# Nanobody replacements at the surface of a Neisseriaceae lysozyme inhibitor domain

The surface covered by the binder is a set of strands bearing aromatic and small aliphatic side chains, bordered by loops rich in acidic residues. It belongs to a C-type lysozyme inhibitor domain-containing protein from Neisseriaceae, and the binder is a nanobody (VHH).

Target sequence: MKHIASILLLALGMTAQATYAAPAKDLPLDDTNCIAQPLTVKRGETYHFRNTAGNVVLTIRPVSPDIIVKGPDGKRIALEKGTDIENGDGFSFADLDRKGRYSITFPRAGKVEQLCVNAAG

Starting nanobody: QLQLVESGGGLVQAGGSMRLSCAASGFITTLPNGWHRQAPGKQRELVAKINGDATLYDDSVKGRFTISRDNTKNTVYLQMNSLKVEDTAVYYCAALIRLGGELGWYWGQGTQVTVSS

In silico complex, binder last:
Amino acid sequence: MKHIASILLLALGMTAQATYAAPAKDLPLDDTNCIAQPLTVKRGETYHFRNTAGNVVLTIRPVSPDIIVKGPDGKRIALEKGTDIENGDGFSFADLDRKGRYSITFPRAGKVEQLCVNAAG
Amino acid sequence: QLQLVESGGGLVQAGGSMRLSCAASGFITTLPNGWHRQAPGKQRELVAKINGDATLYDDSVKGRFTISRDNTKNTVYLQMNSLKVEDTAVYYCAALIRLGGELGWYWGQGTQVTVSS
């Protein structure tokens, strides 16, 4: 009785988890922690990066206030707007203060012209 | 207000050397810096960038150019060695600068570098 019930629970748990996972993508960052070339993104696409420094500034061009950034704790981090005196609309940024794995989800398809994880000084 | 000021440009013979400087005219904290250039009839292109201790160079200048930073002077340098006629361009410095609660990307006015054969 006990052994048959345990086997059934494991099988159901494995099936549910395996069916719904989407593959993770890593941001294609160069040695300076920026994307080397513009990144074309699809609706709902999620990318990841690891913050090993602790205090960094994420910057994204063009301005994209609807992008969803989550920290290692899974909580959303709000984007702020930075200025670019010579180049139109500026950029989006977030101050990141925790080491660990972050996610960035793009709710709309488009082109990311620049994305950097910047040293804070 | 805040300005980035390039200096050190001019005329130089091929094979020569030149150092460009980019200084902020106000108080800044040091964040990522870069040098870009624009040759006649071409789009502006990245030459070199520095982010923390990491550096990256365009393939056309790798091994010949060196970006460096002196945080005590709020100044970024581009040392250019073994200059070629193809390096002729207006050179621009750019920096990510935080002033108070605001973050901005700033550009210098540009300095002309002309390499003669």

Numbering is sequential along each chain and follows no antibody scheme. All structures and outcomes here are computed, and none is measured in an experiment.

In the starting model, the binder's CDR1 lies against target N118 and A120, while CDR2 gathers around target D30 and T32, where binder K49 forms a salt bridge and a hydrogen bond, respectively. CDR3 covers target T83, D84, F91, F93 and D95. Each candidate is built on, and compared with, the best design so far, called the baseline.

## The aromatic patch and the acidic residues

Variant L103→H has a far lower predicted affinity than the baseline. In CDR3, L103 rests against target F91 and F93 and forms a backbone hydrogen bond with target T83. With histidine, the binder cannot be placed reliably, so its contacts are unknown. A polar ring is plausibly a poor substitute for leucine on this nonpolar patch.

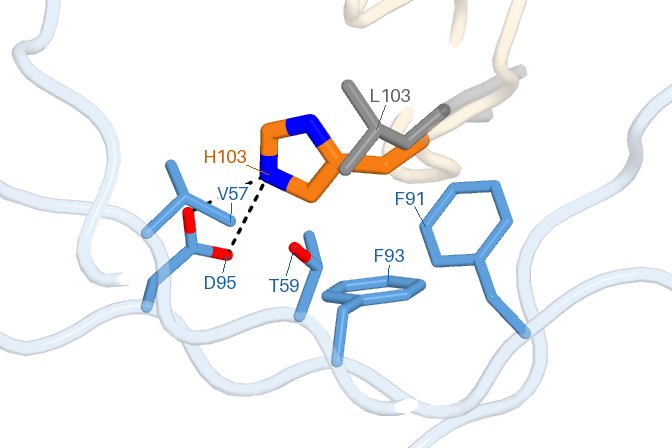
Binder L103→H, with the old side chain in gray, the new one in orange, and target V57, T59, F91, F93 and D95 in blue. Each close-up shows one of several predicted models, with close polar atoms joined by dashes; a bond that most other predictions lack is treated as absent in the text.

A54→Y seems to hurt predicted binding. The CDR2 alanine touches target T32, and tyrosine extends that contact to target D31. Binder W105 gains a backbone hydrogen bond with target I85, but binder L56 loses its packing against target D30. The large ring may disturb the fit of CDR2 along this loop.

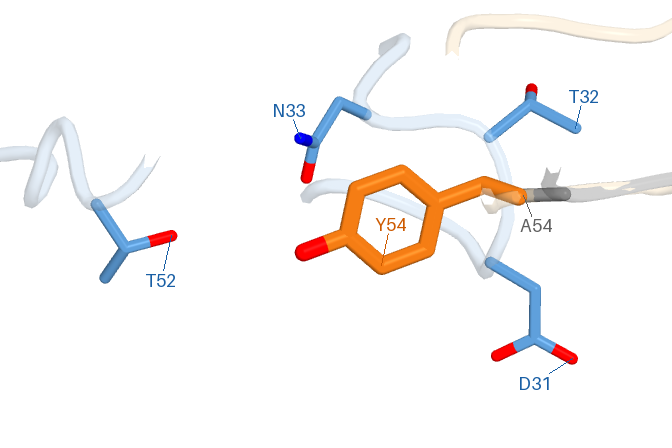
Binder A54→Y beside target D31, T32 and N33.

Within the binder, the R98→G replacement decreases modelled affinity. R98 in CDR3 forms a salt bridge with target D95. Glycine cannot, and the nanobody adopts a different pose, in which the G98 backbone bonds to the backbone of target T83 and I85. The charge pair probably helps to set the orientation of CDR3.

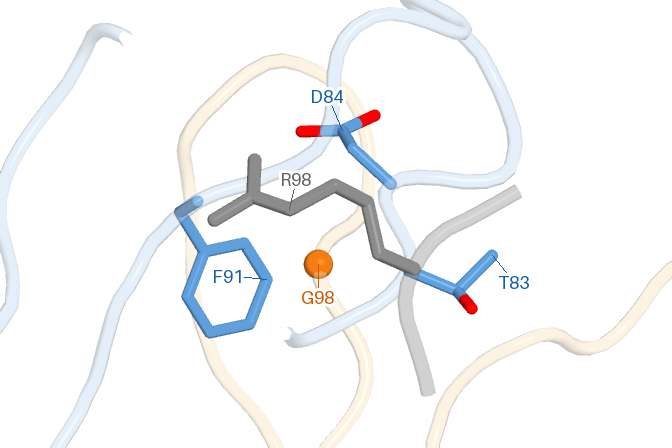
Binder R98→G near target T83, D84 and F91, with the old binder superimposed on the new pose.

## The target's C-terminal segment and the binder's loops

Variant L31→I + N51→T has a far lower computed affinity. In the baseline, L31 of CDR1 lies against target A120, while N51 of CDR2 hydrogen-bonds to the backbone of target T32, V117 and A119. Neither new residue keeps a stable contact. The pose shifts, parting binder K49 and L56 from target D30 and binder L96 from target N118. The loss cannot be assigned to either replacement alone.

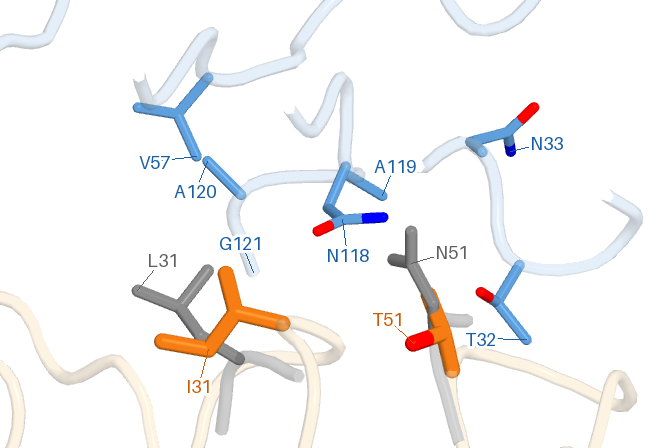
Binder L31→I + N51→T near target T32, V57, N118, A119 and A120.

P32→D seems not to matter for predicted binding. The CDR1 proline sits against target N118, which aspartate only grazes. That packing therefore appears dispensable, and the baseline is unchanged.

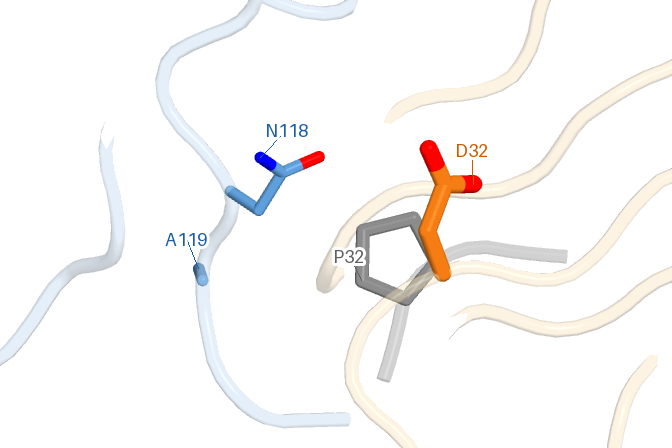
Binder P32→D beside target N118 and A119.

The P32→A replacement increases the binder's predicted affinity and enters the baseline. Alanine also makes only marginal contact with target N118, but the neighbouring binder L31 now reaches target V57. Since aspartate gives no gain, removing proline is not sufficient. A small, uncharged residue may let CDR1 settle with its leucine against more nonpolar surface.

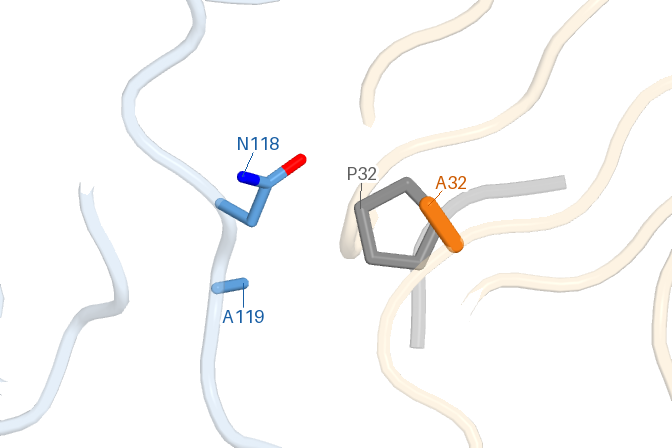
Binder P32→A beside target N118 and A119.

Variant I28→V + L99→A has a higher modelled affinity, and both replacements are carried forward. Neither position, in CDR1 and CDR3 respectively, holds a stable target contact before or after. Elsewhere, binder N51 gains packing against target N118, and binder Y106 against target I85. Trimming these side chains may help indirectly through loop shape, although their separate contributions are unresolved.

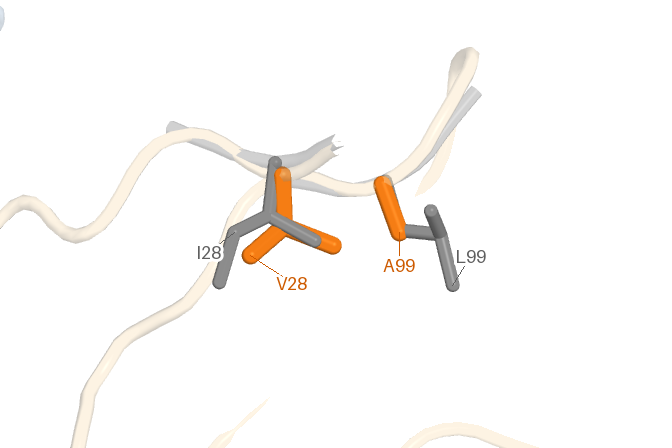
Binder I28→V + L99→A, with no target residue near enough to be drawn.

## The strand face and the adjoining loops

G104→E seems to hurt predicted binding severely. This CDR3 position only brushes target T83 and F91, whether it holds glycine or glutamate, so the contacts do not explain the result. The loop may need the backbone freedom of glycine, or a carboxylate may be unwelcome near an aromatic patch with acidic borders.

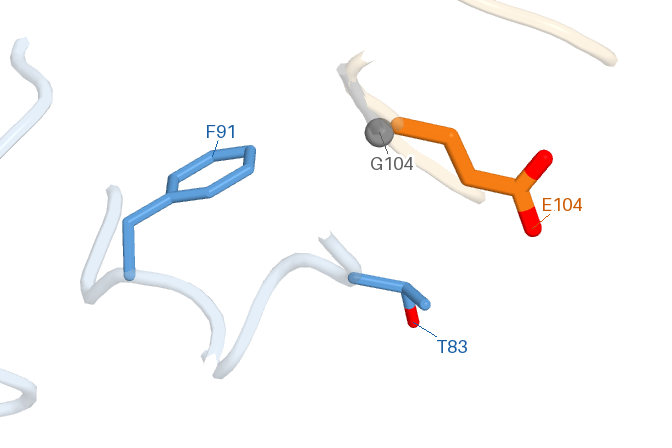
Binder G104→E beside target T83 and F91.

Within CDR3, the L96→I replacement decreases computed affinity. Leucine lies against target F91 and N118, whereas isoleucine only skims target T59 and N118. Binder W107 also loses a hydrogen bond to target D84, and new packing by binder N51 on target T32 and binder W105 on target Q114 does not compensate. Branching close to the backbone probably leaves the side chain the wrong shape to reach the target's phenyl ring.

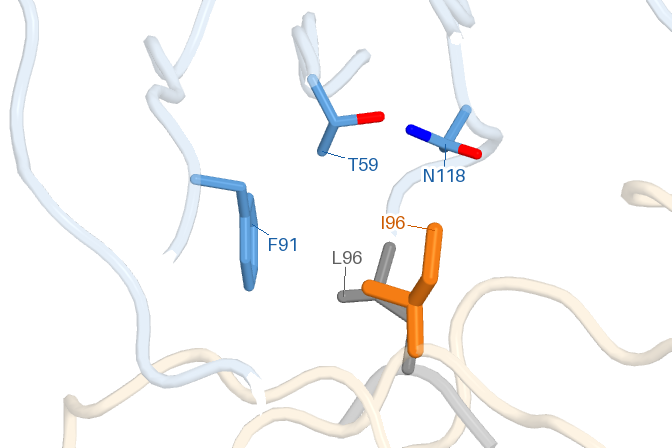
Binder L96→I among target T59, F91 and N118.

Variant N51→H has a far lower predicted affinity. Histidine preserves the hydrogen bond to the backbone of target T32 and the packing against target N118, but loses the bonds to target V117 and A119. The compact amide of asparagine, which both donates and accepts hydrogen bonds, appears suited to bridging these separate stretches of backbone in a way that the ring is not.

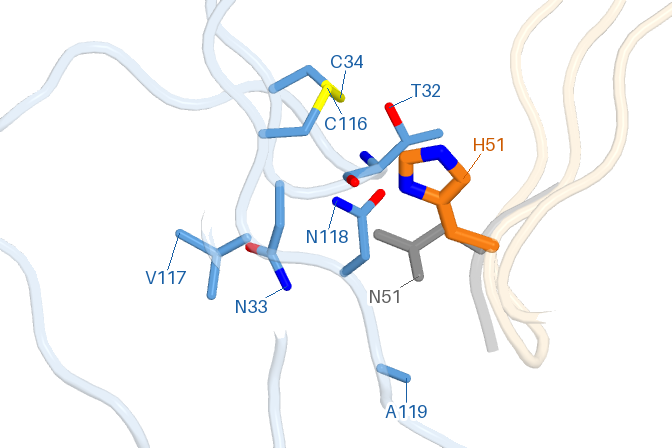
Binder N51→H among target T32, V117, N118 and A119.

L31→Q + A54→R seems to hurt modelled binding greatly. Q31 keeps the leucine's contacts with target V57 and A120 and adds target A119. R54 reaches beyond target T32 to D31 and N33, and bonds to the backbone of target D31. The cost of partly burying polar groups, or of crowding CDR2, may outweigh the wider contact, but this candidate does not separate the replacements.

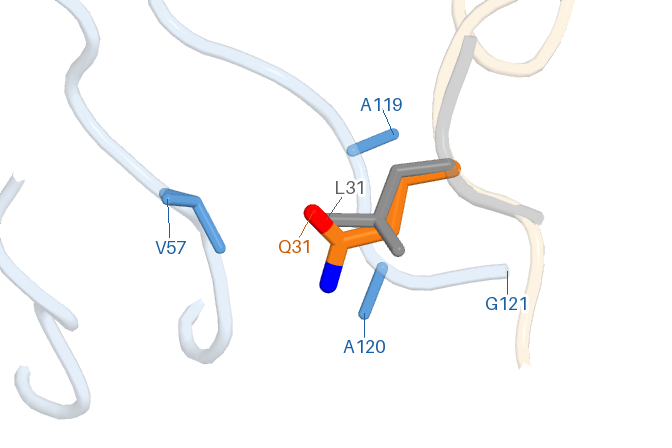
The binder's L31→Q replacement near target V57, A119, A120 and G121.

Together, N51→Y + L103→F sharply decrease the binder's expected affinity. No dependable pose emerges, so there is nothing to compare with the backbone bonds of N51 or the packing of L103 against target F91 and F93. The result for N51→H makes tyrosine a reasonable suspect, although phenylalanine may also contribute.

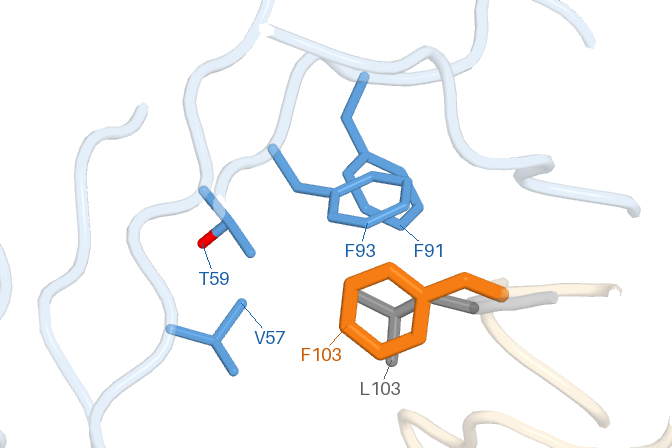
The binder's L103→F replacement near target V57, T59, F91 and F93.

Variant L103→W has a far lower computed affinity. Tryptophan still covers target F91 and F93, reaches target V57 and hydrogen-bonds to target D95, and binder L31 and L96 gain packing as well. However, the backbone bond from position 103 to target T83 disappears, as does the contact of binder L56 with target D30. Taken with the histidine result, this suggests that leucine fits the patch while keeping the backbones paired, and that rigid rings fit less well.

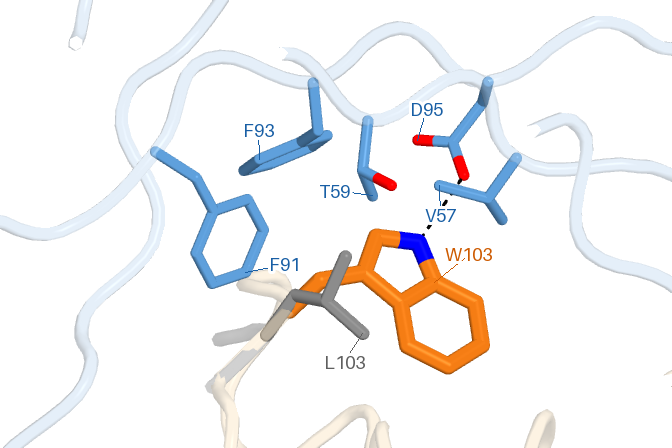
Binder L103→W among target V57, F91, F93 and D95.

## The interface around target T83 and A119

W105→I seems to make little difference to predicted binding and is not retained. Either residue at this CDR3 position pairs its backbone with target T83 and I85 and lies against target D84 and F91. The position apparently works through its main chain and a moderate nonpolar surface, without needing the full indole ring.

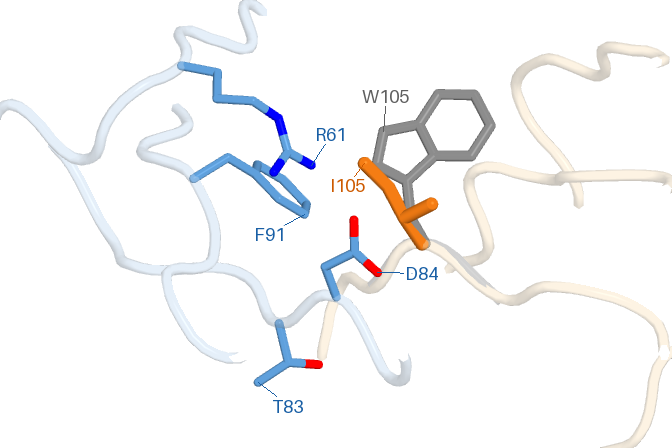
Binder W105→I near target R61, T83, D84 and F91.

Within CDR2, the G52→Y replacement decreases modelled affinity. Glycine scarcely reaches target A119, and tyrosine packs against it, but the adjacent binder N51 loses contact with target N118. The added bulk may come at the expense of the asparagine's placement.

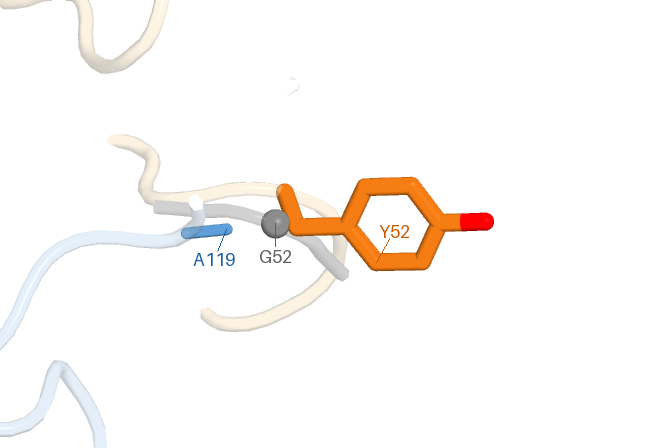
Binder G52→Y beside target A119.

Variant L96→V has a lower predicted affinity. The shorter valine gives up the leucine's packing against target F91 and N118 and holds no stable contact. As with isoleucine, binder W105 gains contact with target Q114 while binder W107 loses its bond to target D84. Both results suggest that this position needs the reach of leucine as well as its hydrophobicity.

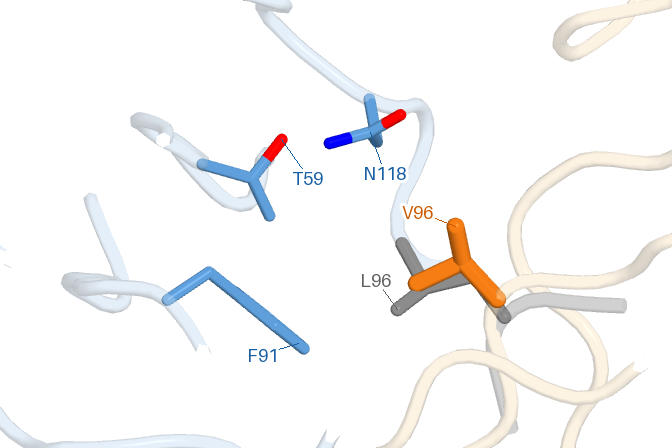
Binder L96→V near target T59, F91 and N118.

L31→F + W105→I seems to leave computed binding about the same, and the baseline stands. F31 adds target N118 and A119 to the leucine's contacts, while I105 reproduces those of tryptophan. Binder T30 and N71 now engage target G121, and binder N51 trades packing against target N118 for T32. Because W105→I alone is neutral, phenylalanine at position 31 appears tolerated, with no net benefit from the larger footprint.

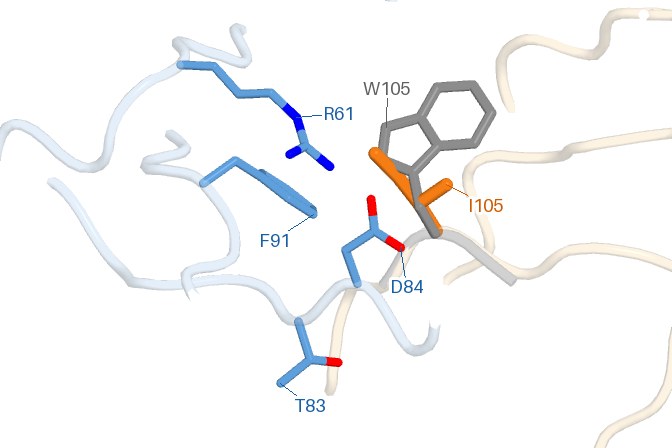
The binder's W105→I replacement in the paired candidate, near target R61, T83, D84 and F91.

Within the binder, the N33→A replacement increases predicted affinity and joins the baseline. Neither asparagine nor alanine at this CDR1 position holds a stable target contact, so direct interactions do not account for the gain. A smaller, nonpolar residue may improve the packing that supports the binder's loops.

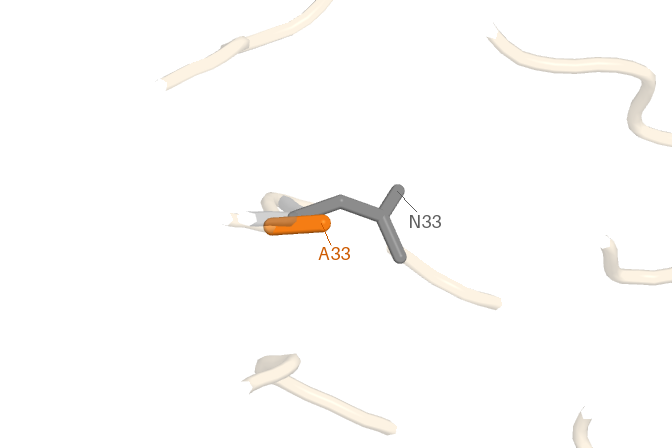
Binder N33→A, with no target residue near enough to be drawn.

## The whole interface

The best design of the series carries I28→V + P32→A + N33→A + L99→A. Its predicted binding is far better than that of the starting nanobody, and its interface is modelled with confidence.

Final nanobody: QLQLVESGGGLVQAGGSMRLSCAASGFVTTLAAGWHRQAPGKQRELVAKINGDATLYDDSVKGRFTISRDNTKNTVYLQMNSLKVEDTAVYYCAALIRAGGELGWYWGQGTQVTVSS

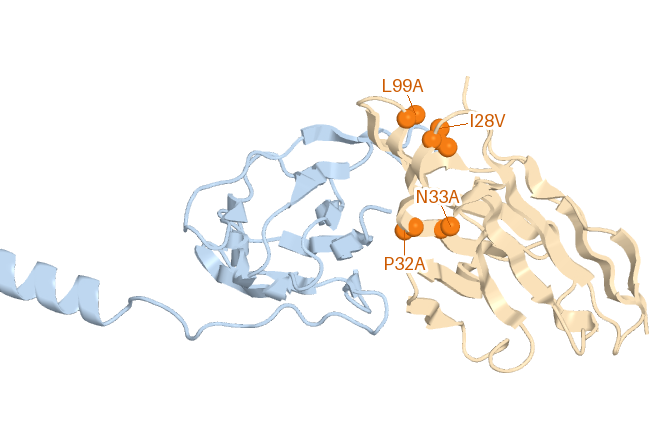
The final complex, with the target in pale blue, the binder in pale orange and the side chains that differ from the start as orange spheres.

On this target, the predictions favor leucine at binder position 103, against target F91 and F93, and at position 96, against target F91 and N118. They also favor arginine at 98 opposite target D95, glycine at 104, and a CDR3 backbone paired with target T83. In CDR2, asparagine at 51 links the backbone of target T32, V117 and A119, with small residues preferred at 52 and 54. Binder K49 and L56 engage target D30 and T32, although no candidate varies them.

Binder positions 31 and 105 appear to accept more than one hydrophobic side chain: leucine or phenylalanine at the former, tryptophan or isoleucine at the latter. The predicted gains come from smaller residues with little direct contact, namely alanine at 32 and 33 and the pairing of V28 with A99. The models disfavor rings at 51, 52, 54 and 103, β-branched residues at 96 and glutamate at 104. In general, they prefer side chains that preserve the existing backbone hydrogen bonds and close fit over larger ones that simply touch more of the target.